# Side-chain swaps in a minibinder for a Synergistaceae protein

A phenylalanine on a beta strand, with a proline, a second phenylalanine and a methionine nearby, marked the site on the target, a pyridoxamine 5'-phosphate oxidase N-terminal domain-containing protein from Synergistaceae. Charged residues flanked this nonpolar patch.

Target sequence: MASKRQMYDFLSKNPFGFLATVSPEGPRVRPFMFQFEDQGCPLFCLSNDKEVFRQLKEDPRCEVAFCSPDWSVTLRIRGVAEFFPGLEQKSRILEGNETLKDMYKTPDNPLFEVFRLTQWEAFFWDFSGKKDPVEK

Starting sequence of the 85-residue binder: GDSRVPSPELAARLAALARALAAARARVDELDPDTQALLGRLAIQLFTMAIDMSDDTEPDFDDIRREVERAERRARRVERKLRGR

Predicted complex (target, then binder):
């Protein structure tokens, strides 16, 4: 029902979300930010010295949730984190986020990681009470 | 080193920035488009820091301190637009 264009338009306007991961201690969750679409997949970044990186490397299954500011629309995306070298994507991230630029300095910083959320399934939910799946 | 724990001073500055962001977002329709974009960058900046700080691994607080200085300059620009415009 919903299109990929609708999903990415929503994400560009509501990039602040929460990422859930699998760990030996059970589920873990933290704030996480959508960067942009890459090869049909949502792309995210993180530092490889964080626990979330270790969790995703051990079990890449994850889900991320985003809400509009008035809480009227929710988007949930589940998938598999696929890490890759991504120097072009890293450069683009640093061009668009001055805080990350200050943290990493250059795209080839050895702490800097990116992943695509592959094999993803996504749904919109609103006050109508119905799930609206996103077509890939 | 000593960057493992936020000082009370740095914590207070971050809290003040969050309040400034919330206050400005409540009045966003009073701002010109360039200032609305500046407010958007401030929101991204604060959320990026929140991500970095919300892990059991400590952040580099020297990096956070530099970003707080930048964020404070942005917040003052937004406040000036709200006050005098």
């Amino acid at each position: 029902m919903a299109s990929k264009r609708q999903m990415y338009d929503f994400l560009s306007k509501n990039p602040f979300g929460f990422l859930a991961t699998v760990s030996p201690e059970g589920p873990r969750v933290r704030p996480f930010m959508f960067q942009f679409e890459d090869q049909g997949c949502p792309l995210f970044c993180l530092s490889n010295d964080k626990e979330v990186f270790r969790q995703l490397k051990e079990d890449p299954r994850c889900e991320v949730a985003f809400c509009s500011p008035d809480w009227s629309v929710t988007l949930r995306i589940r998938g598999v984190a696929e890490f890759f070298p991504g120097l072009e994507q890293k450069s683009r991230i640093l061009e668009g986020n001055e805080t990350l630029k200050d943290m990493y300095k250059t795209p080839d910083n050895p702490l800097f990681e990116v992943f695509r959320l592959t094999q993803w399934e996504a749904f919109f939910w609103d006050f109508s009470g119905k799930k609206d799946p996103v077509e890939k | 080193g000593d960057s493992r724990v936020p000082s009370p001073e740095l914590a207070a500055r971050l809290a003040a920035l969050a309040r400034a962001l919330a206050a400005a977002r409540a009045r966003v329709d009073e701002l010109d488009p360039d200032t609305q974009a500046l407010l958007g960058r401030l929101a991204i900046q604060l959320f990026t820091m929140a991500i970095d700080m919300s892990d059991d691994t400590e952040p580099d607080f020297d990096d956070i301190r530099r970003e707080v200085e930048r964020a404070e300059r942005r917040a003052r620009r937004v406040e000036r637009k709200l006050r005098g415009r």

The binder's second helix laid Ile44, Phe47 and Ile51 across the patch formed by target Phe16, Pro31, Phe32 and Met33. The following loop met target Asp49, Lys50 and Glu51, and the third helix faced target Glu98, Thr99 and Asp102. All structures and binding changes described here were computed, and none was measured.

## Trial 1: p.Ile44Trp + p.Asp55His

With p.Ile44Trp + p.Asp55His, computed binding went down from the start. Ile44 had rested against target Phe16 and Met33, while Asp55 had touched target Lys50 and hydrogen-bonded to the backbone of Glu51. The variant could not be placed reliably. Tryptophan may have crowded the patch, but its effect could not be separated from the histidine's.

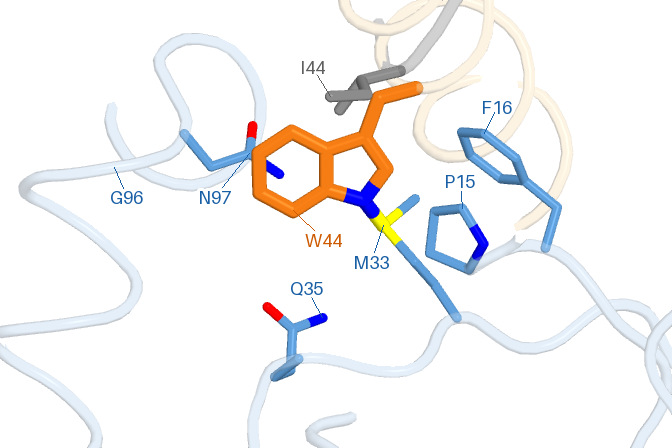
The p.Ile44Trp swap near target Phe16 and Met33, with the old side chain gray, the new one orange and target residues blue. Throughout, dashed lines are the polar contacts of just the one model drawn; the text counts only contacts that most of the models share.

## Trial 2: p.Asp55Ala + p.Asp63Ser

The pair p.Asp55Ala + p.Asp63Ser scored about level with the start. Ala55 still touched target Lys50 but lost the hydrogen bond to the Glu51 backbone. Binder Asp56 picked up such a bond, perhaps compensating. In the third helix, Asp63 had only grazed target Asp102 and Met103, and serine made no lasting contact.

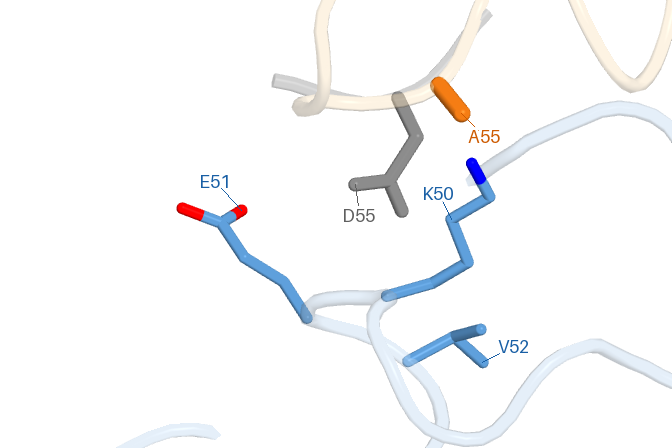
The p.Asp55Ala swap beside target Lys50, Glu51 and Val52.

## Trial 3: p.Asp55Pro + p.Glu67Met

Together, p.Asp55Pro + p.Glu67Met were predicted to impair binding. The swaps removed side chains that had hydrogen-bonded to the target's Glu51 backbone and Thr99, respectively, and no dependable complex emerged. Since alanine had been tolerated at 55, proline's rigid ring may have distorted the loop, although methionine could also have contributed.

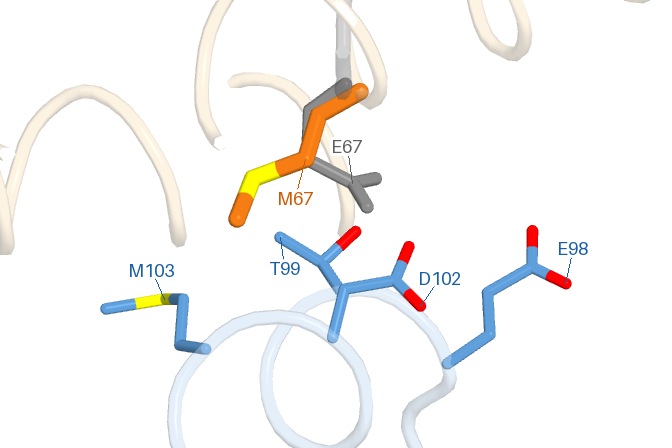
The p.Glu67Met swap with target Glu98, Thr99, Asp102 and Met103.

## Trial 4: p.Ala43Ile + p.Gln45Leu + p.Thr57Arg

The variant p.Ala43Ile + p.Gln45Leu + p.Thr57Arg scored below the start. Ala43 had touched target Phe16, Gln45 had brushed Thr99, and Thr57 had hydrogen-bonded with Asp49 and Lys50. The new arrangement was uncertain. A branched isoleucine crowding Phe16 and an arginine repelled by Lys50 were both plausible causes.

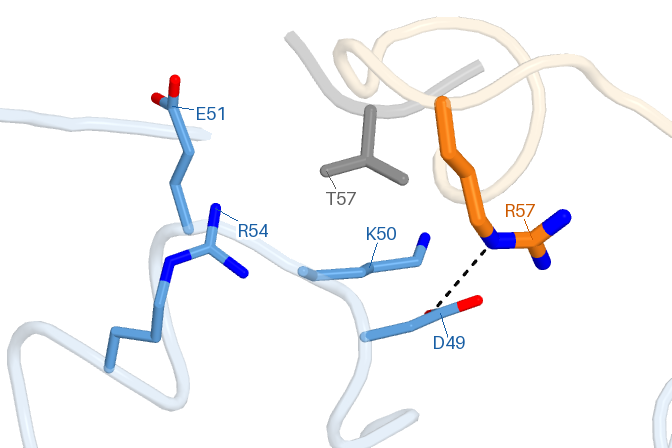
The p.Thr57Arg swap near target Asp49, Lys50, Glu51 and Arg54.

## Trial 5: p.Thr57Asp + p.Arg66Glu + p.Glu67Val

Computed binding hardly moved with p.Thr57Asp + p.Arg66Glu + p.Glu67Val. Asp57 stayed against target Lys50 and bonded to the backbone of Glu51 instead of Asp49. Glu66 removed a positive charge near target Lys105 without forming a stable contact. Val67 still touched target Thr99 and Asp102, shedding both a hydrogen bond and a like-charge pairing, changes that may have cancelled.

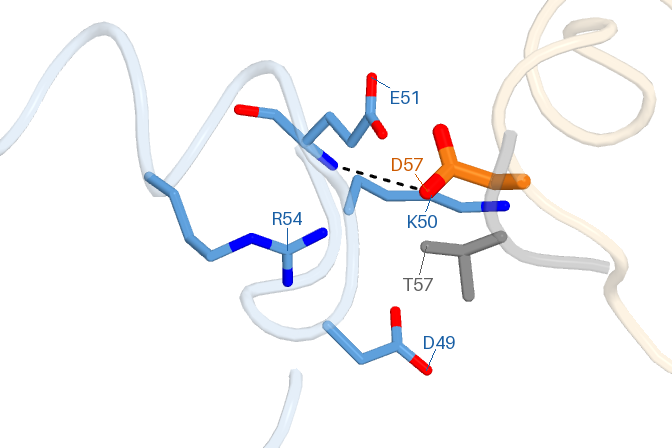
The p.Thr57Asp swap alongside target Asp49, Lys50 and Glu51.

## Trial 6: p.Thr48Phe

The single swap p.Thr48Phe sent computed binding down. In the second helix, Thr48 had hydrogen-bonded to target Asn97 while nestling against Thr99 and Leu100. Phenylalanine lacks a hydroxyl and needs far more room, so it probably suited this partly polar spot poorly, though no trustworthy structure showed how.

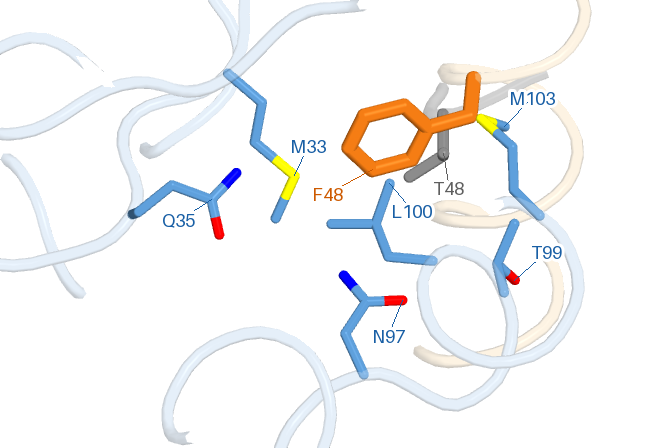
The p.Thr48Phe swap among target Asn97, Thr99, Leu100 and Met103.

## Trial 7: p.Ile44Phe

On its own, p.Ile44Phe scored below the start. Isoleucine had fitted against target Phe16 and Met33, whereas the variant had no well-defined placement. Taken with the earlier tryptophan, this suggested that an aromatic ring was the wrong shape for position 44, despite its nonpolar surroundings.

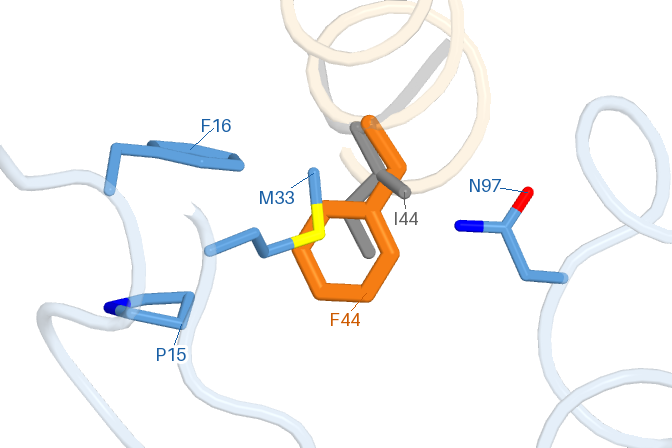
The p.Ile44Phe swap with target Pro15, Phe16, Met33 and Asn97.

## Trial 8: p.Phe47Ile + p.Ile51Trp

Computed binding went down sharply with p.Phe47Ile + p.Ile51Trp. Both original residues had lain against target Pro31, Phe32 and Met33, and Phe47 had also reached Phe16. No reliable complex was obtained. Shrinking one side chain and enlarging its neighbor a helical turn away probably spoiled their joint fit, but neither swap was tested alone.

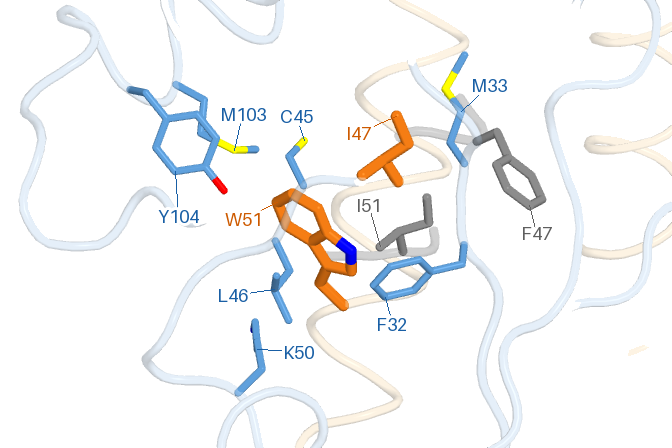
The p.Phe47Ile + p.Ile51Trp swaps near target Phe32, Met33, Lys50 and Met103.

## Trial 9: p.Arg66Pro + p.Glu67Ile

The combination p.Arg66Pro + p.Glu67Ile left predicted binding essentially unchanged, so the start remained the best design so far. Like-charge pairings with target Lys105 and Asp102 disappeared, and Ile67 touched Thr99 without the former hydrogen bond. Binder Asp55 gained a bond to the target's Val52 backbone. Proline's tendency to disturb helices may have offset any benefit.

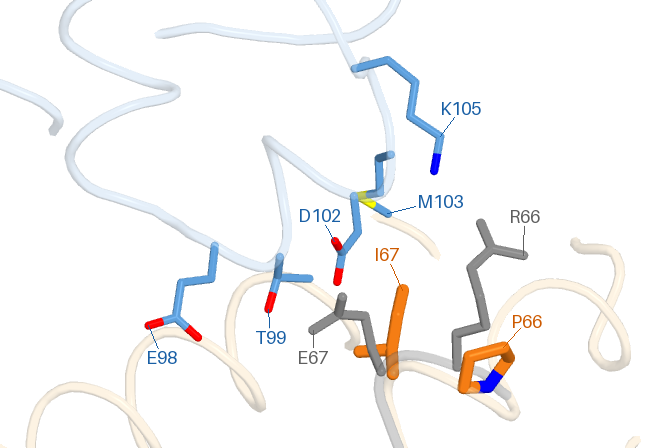
The p.Arg66Pro + p.Glu67Ile swaps with target Thr99, Asp102 and Lys105.

## Trial 10: p.Ala43Glu + p.Pro59Val

The pair p.Ala43Glu + p.Pro59Val was predicted to improve binding and was carried forward. Glu43 leaned on target Phe16 as alanine had, and loop position 59 had no persistent target contact before or after. Binder Thr57 traded a hydrogen bond to the target's Asp49 backbone for one to Lys50. These contacts did not clearly explain the gain.

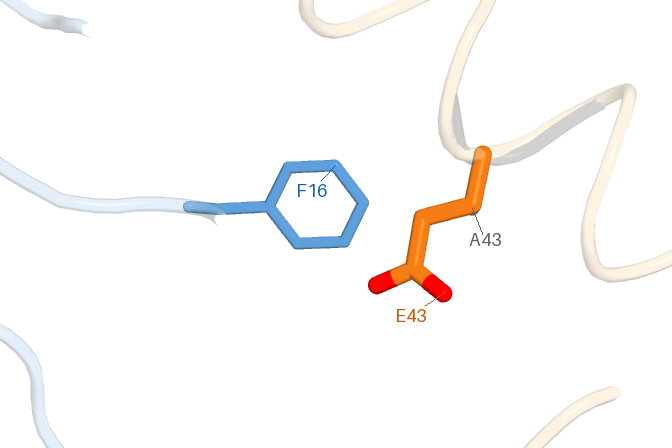
The p.Ala43Glu swap beside target Phe16.

## Trial 11: p.Thr57Val + p.Arg70Lys

Adding p.Thr57Val + p.Arg70Lys scored about the same as the best design so far, and neither swap was kept. Valine preserved contact with target Lys50 without threonine's hydrogen bond, which suggested that the bond mattered little. In the third helix, lysine maintained arginine's salt bridge to target Asp102.

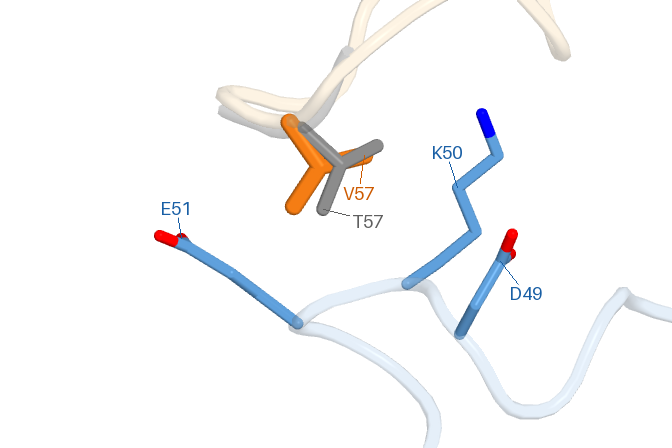
The p.Thr57Val swap next to target Asp49, Lys50 and Glu51.

## Trial 12: p.Gly40Phe + p.Ala50Leu

With p.Gly40Phe + p.Ala50Leu, computed binding went up, and both swaps were retained. Neither small residue in the second helix had consistently reached the target. Phe40 now lay against target Pro15 and Phe16, and Leu50 against Pro31. Covering more nonpolar surface at the edges of the patch probably helped, although each swap's share was unknown.

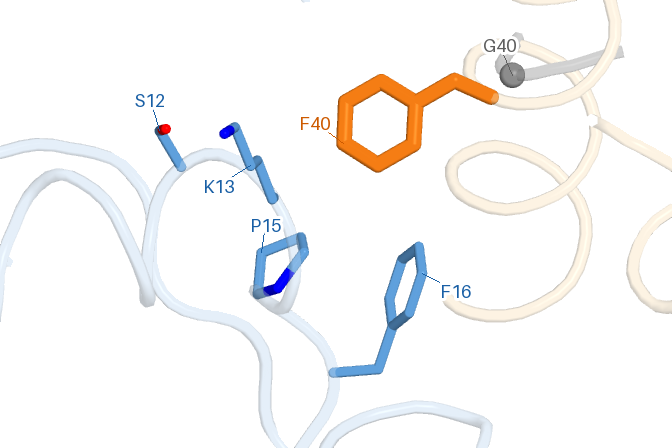
The p.Gly40Phe swap near target Ser12, Lys13, Pro15 and Phe16.

## Trial 13: p.Asp63Leu

The swap p.Asp63Leu scored above the best design so far and was kept. Aspartate had only skimmed target Asp102, whereas leucine settled against both Asp102 and Met103. Binder Arg70 also gained contact with target Glu98. Serine had brought no gain in an earlier pairing, so nonpolar reach probably mattered more than simply removing the charge.

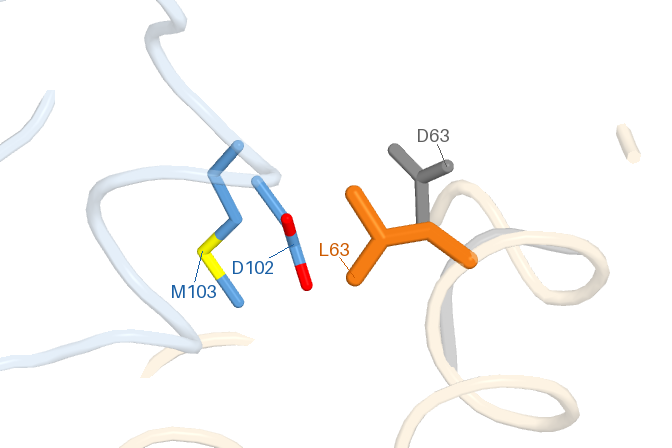
The p.Asp63Leu swap beside target Asp102 and Met103.

## Trial 14: p.Asp2Arg + p.Phe40Arg + p.Glu67Ile

Computed binding went up with p.Asp2Arg + p.Phe40Arg + p.Glu67Ile, and all three were carried forward. Near the binder's N terminus, Arg2 formed a new salt bridge with target Asp49. Arg40 kept the contacts with target Pro15 and Phe16 and added hydrogen bonds to the Ser12 and Lys13 backbone, as its long stem and polar tip allow.

Ile67 stayed against target Thr99, giving up a hydrogen bond but removing a negative charge near Asp102. Binder Thr48 gained contact with target Met103, while Arg70 lost its hold on Glu98. No single swap could be credited.

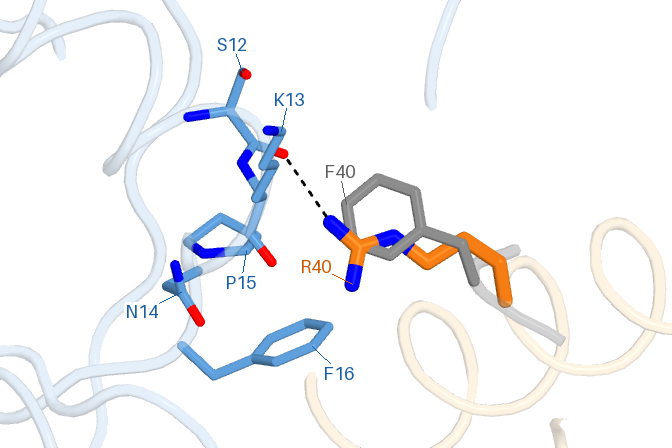
The p.Phe40Arg swap with target Ser12, Lys13, Pro15 and Phe16.

## Trial 15: p.Arg74Ala

Predicted binding held steady with p.Arg74Ala, which was not adopted. The third helix lost its salt bridge to target Glu98, and Ile67 lost contact with target Thr99. Binder Gln45, however, now touched and hydrogen-bonded to Glu98, possibly making up the difference.

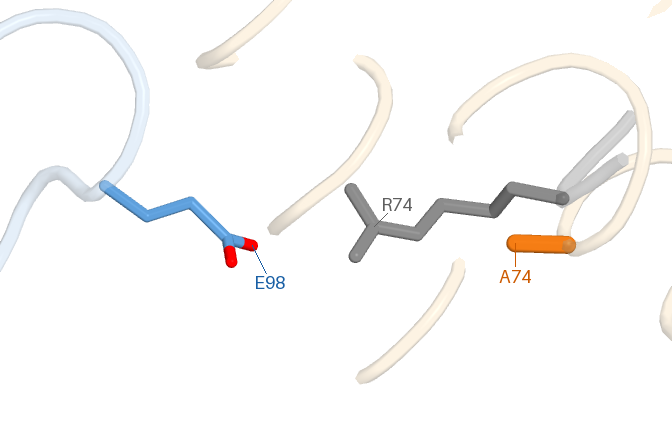
The p.Arg74Ala swap near target Glu98.

## Trial 16: p.Asp55Tyr + p.Leu63Phe

The swaps p.Asp55Tyr + p.Leu63Phe were predicted to impair binding and were dropped. Phe63 added target Thr99 to leucine's contacts, but Tyr55 touched only Lys50, losing the bond to the Glu51 backbone. Binder Asp52 lost its salt bridge and backbone hydrogen bond to target Lys50, and Thr48 parted from Met103. Either ring may have displaced these neighbors.

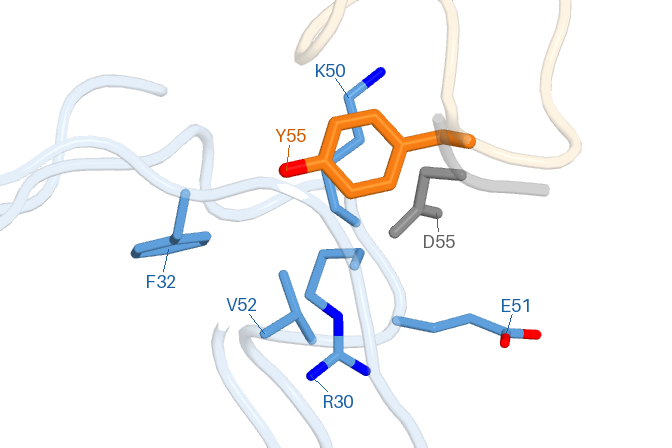
The p.Asp55Tyr swap among target Arg30, Phe32, Lys50 and Glu51.

## The resulting design

The best design overall came from trial 14 and scored far above the start in computed binding. Relative to the start, it carried p.Asp2Arg + p.Gly40Arg + p.Ala43Glu + p.Ala50Leu + p.Pro59Val + p.Asp63Leu + p.Glu67Ile, and its interface was predicted with confidence.

Final sequence: GRSRVPSPELAARLAALARALAAARARVDELDPDTQALLRRLEIQLFTMLIDMSDDTEVDFDLIRRIVERAERRARRVERKLRGR

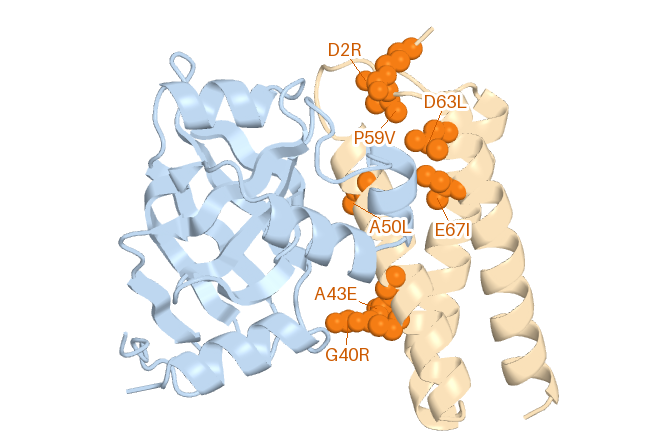
The whole final complex, with the target pale blue, the binder pale orange and side chains that differ from the start as orange spheres.

## What this target wants from a binder

The predictions favored a nonpolar core of binder Ile44, Phe47 and Ile51 over target Phe16 and Pro31 through Met33, with a small, polar Thr48 beside Asn97 and an acidic Asp52 paired with Lys50. Predicted gains came around that core. Leucine at 63, against target Asp102 and Met103, was the only one isolated. Leu50 on target Pro31, a long side chain at 40 over Pro15 and Phe16, and Arg2 near Asp49 were favored within combinations, as were Glu43, Val59 and Ile67.

Binder positions 57, 66, 70 and 74 accepted some changes without predicted benefit. The predictions argued against aromatic rings at 44 and 48, and most strongly against isoleucine at 47 combined with tryptophan at 51. Histidine, proline and tyrosine at 55 also warranted caution, although each appeared only alongside another swap.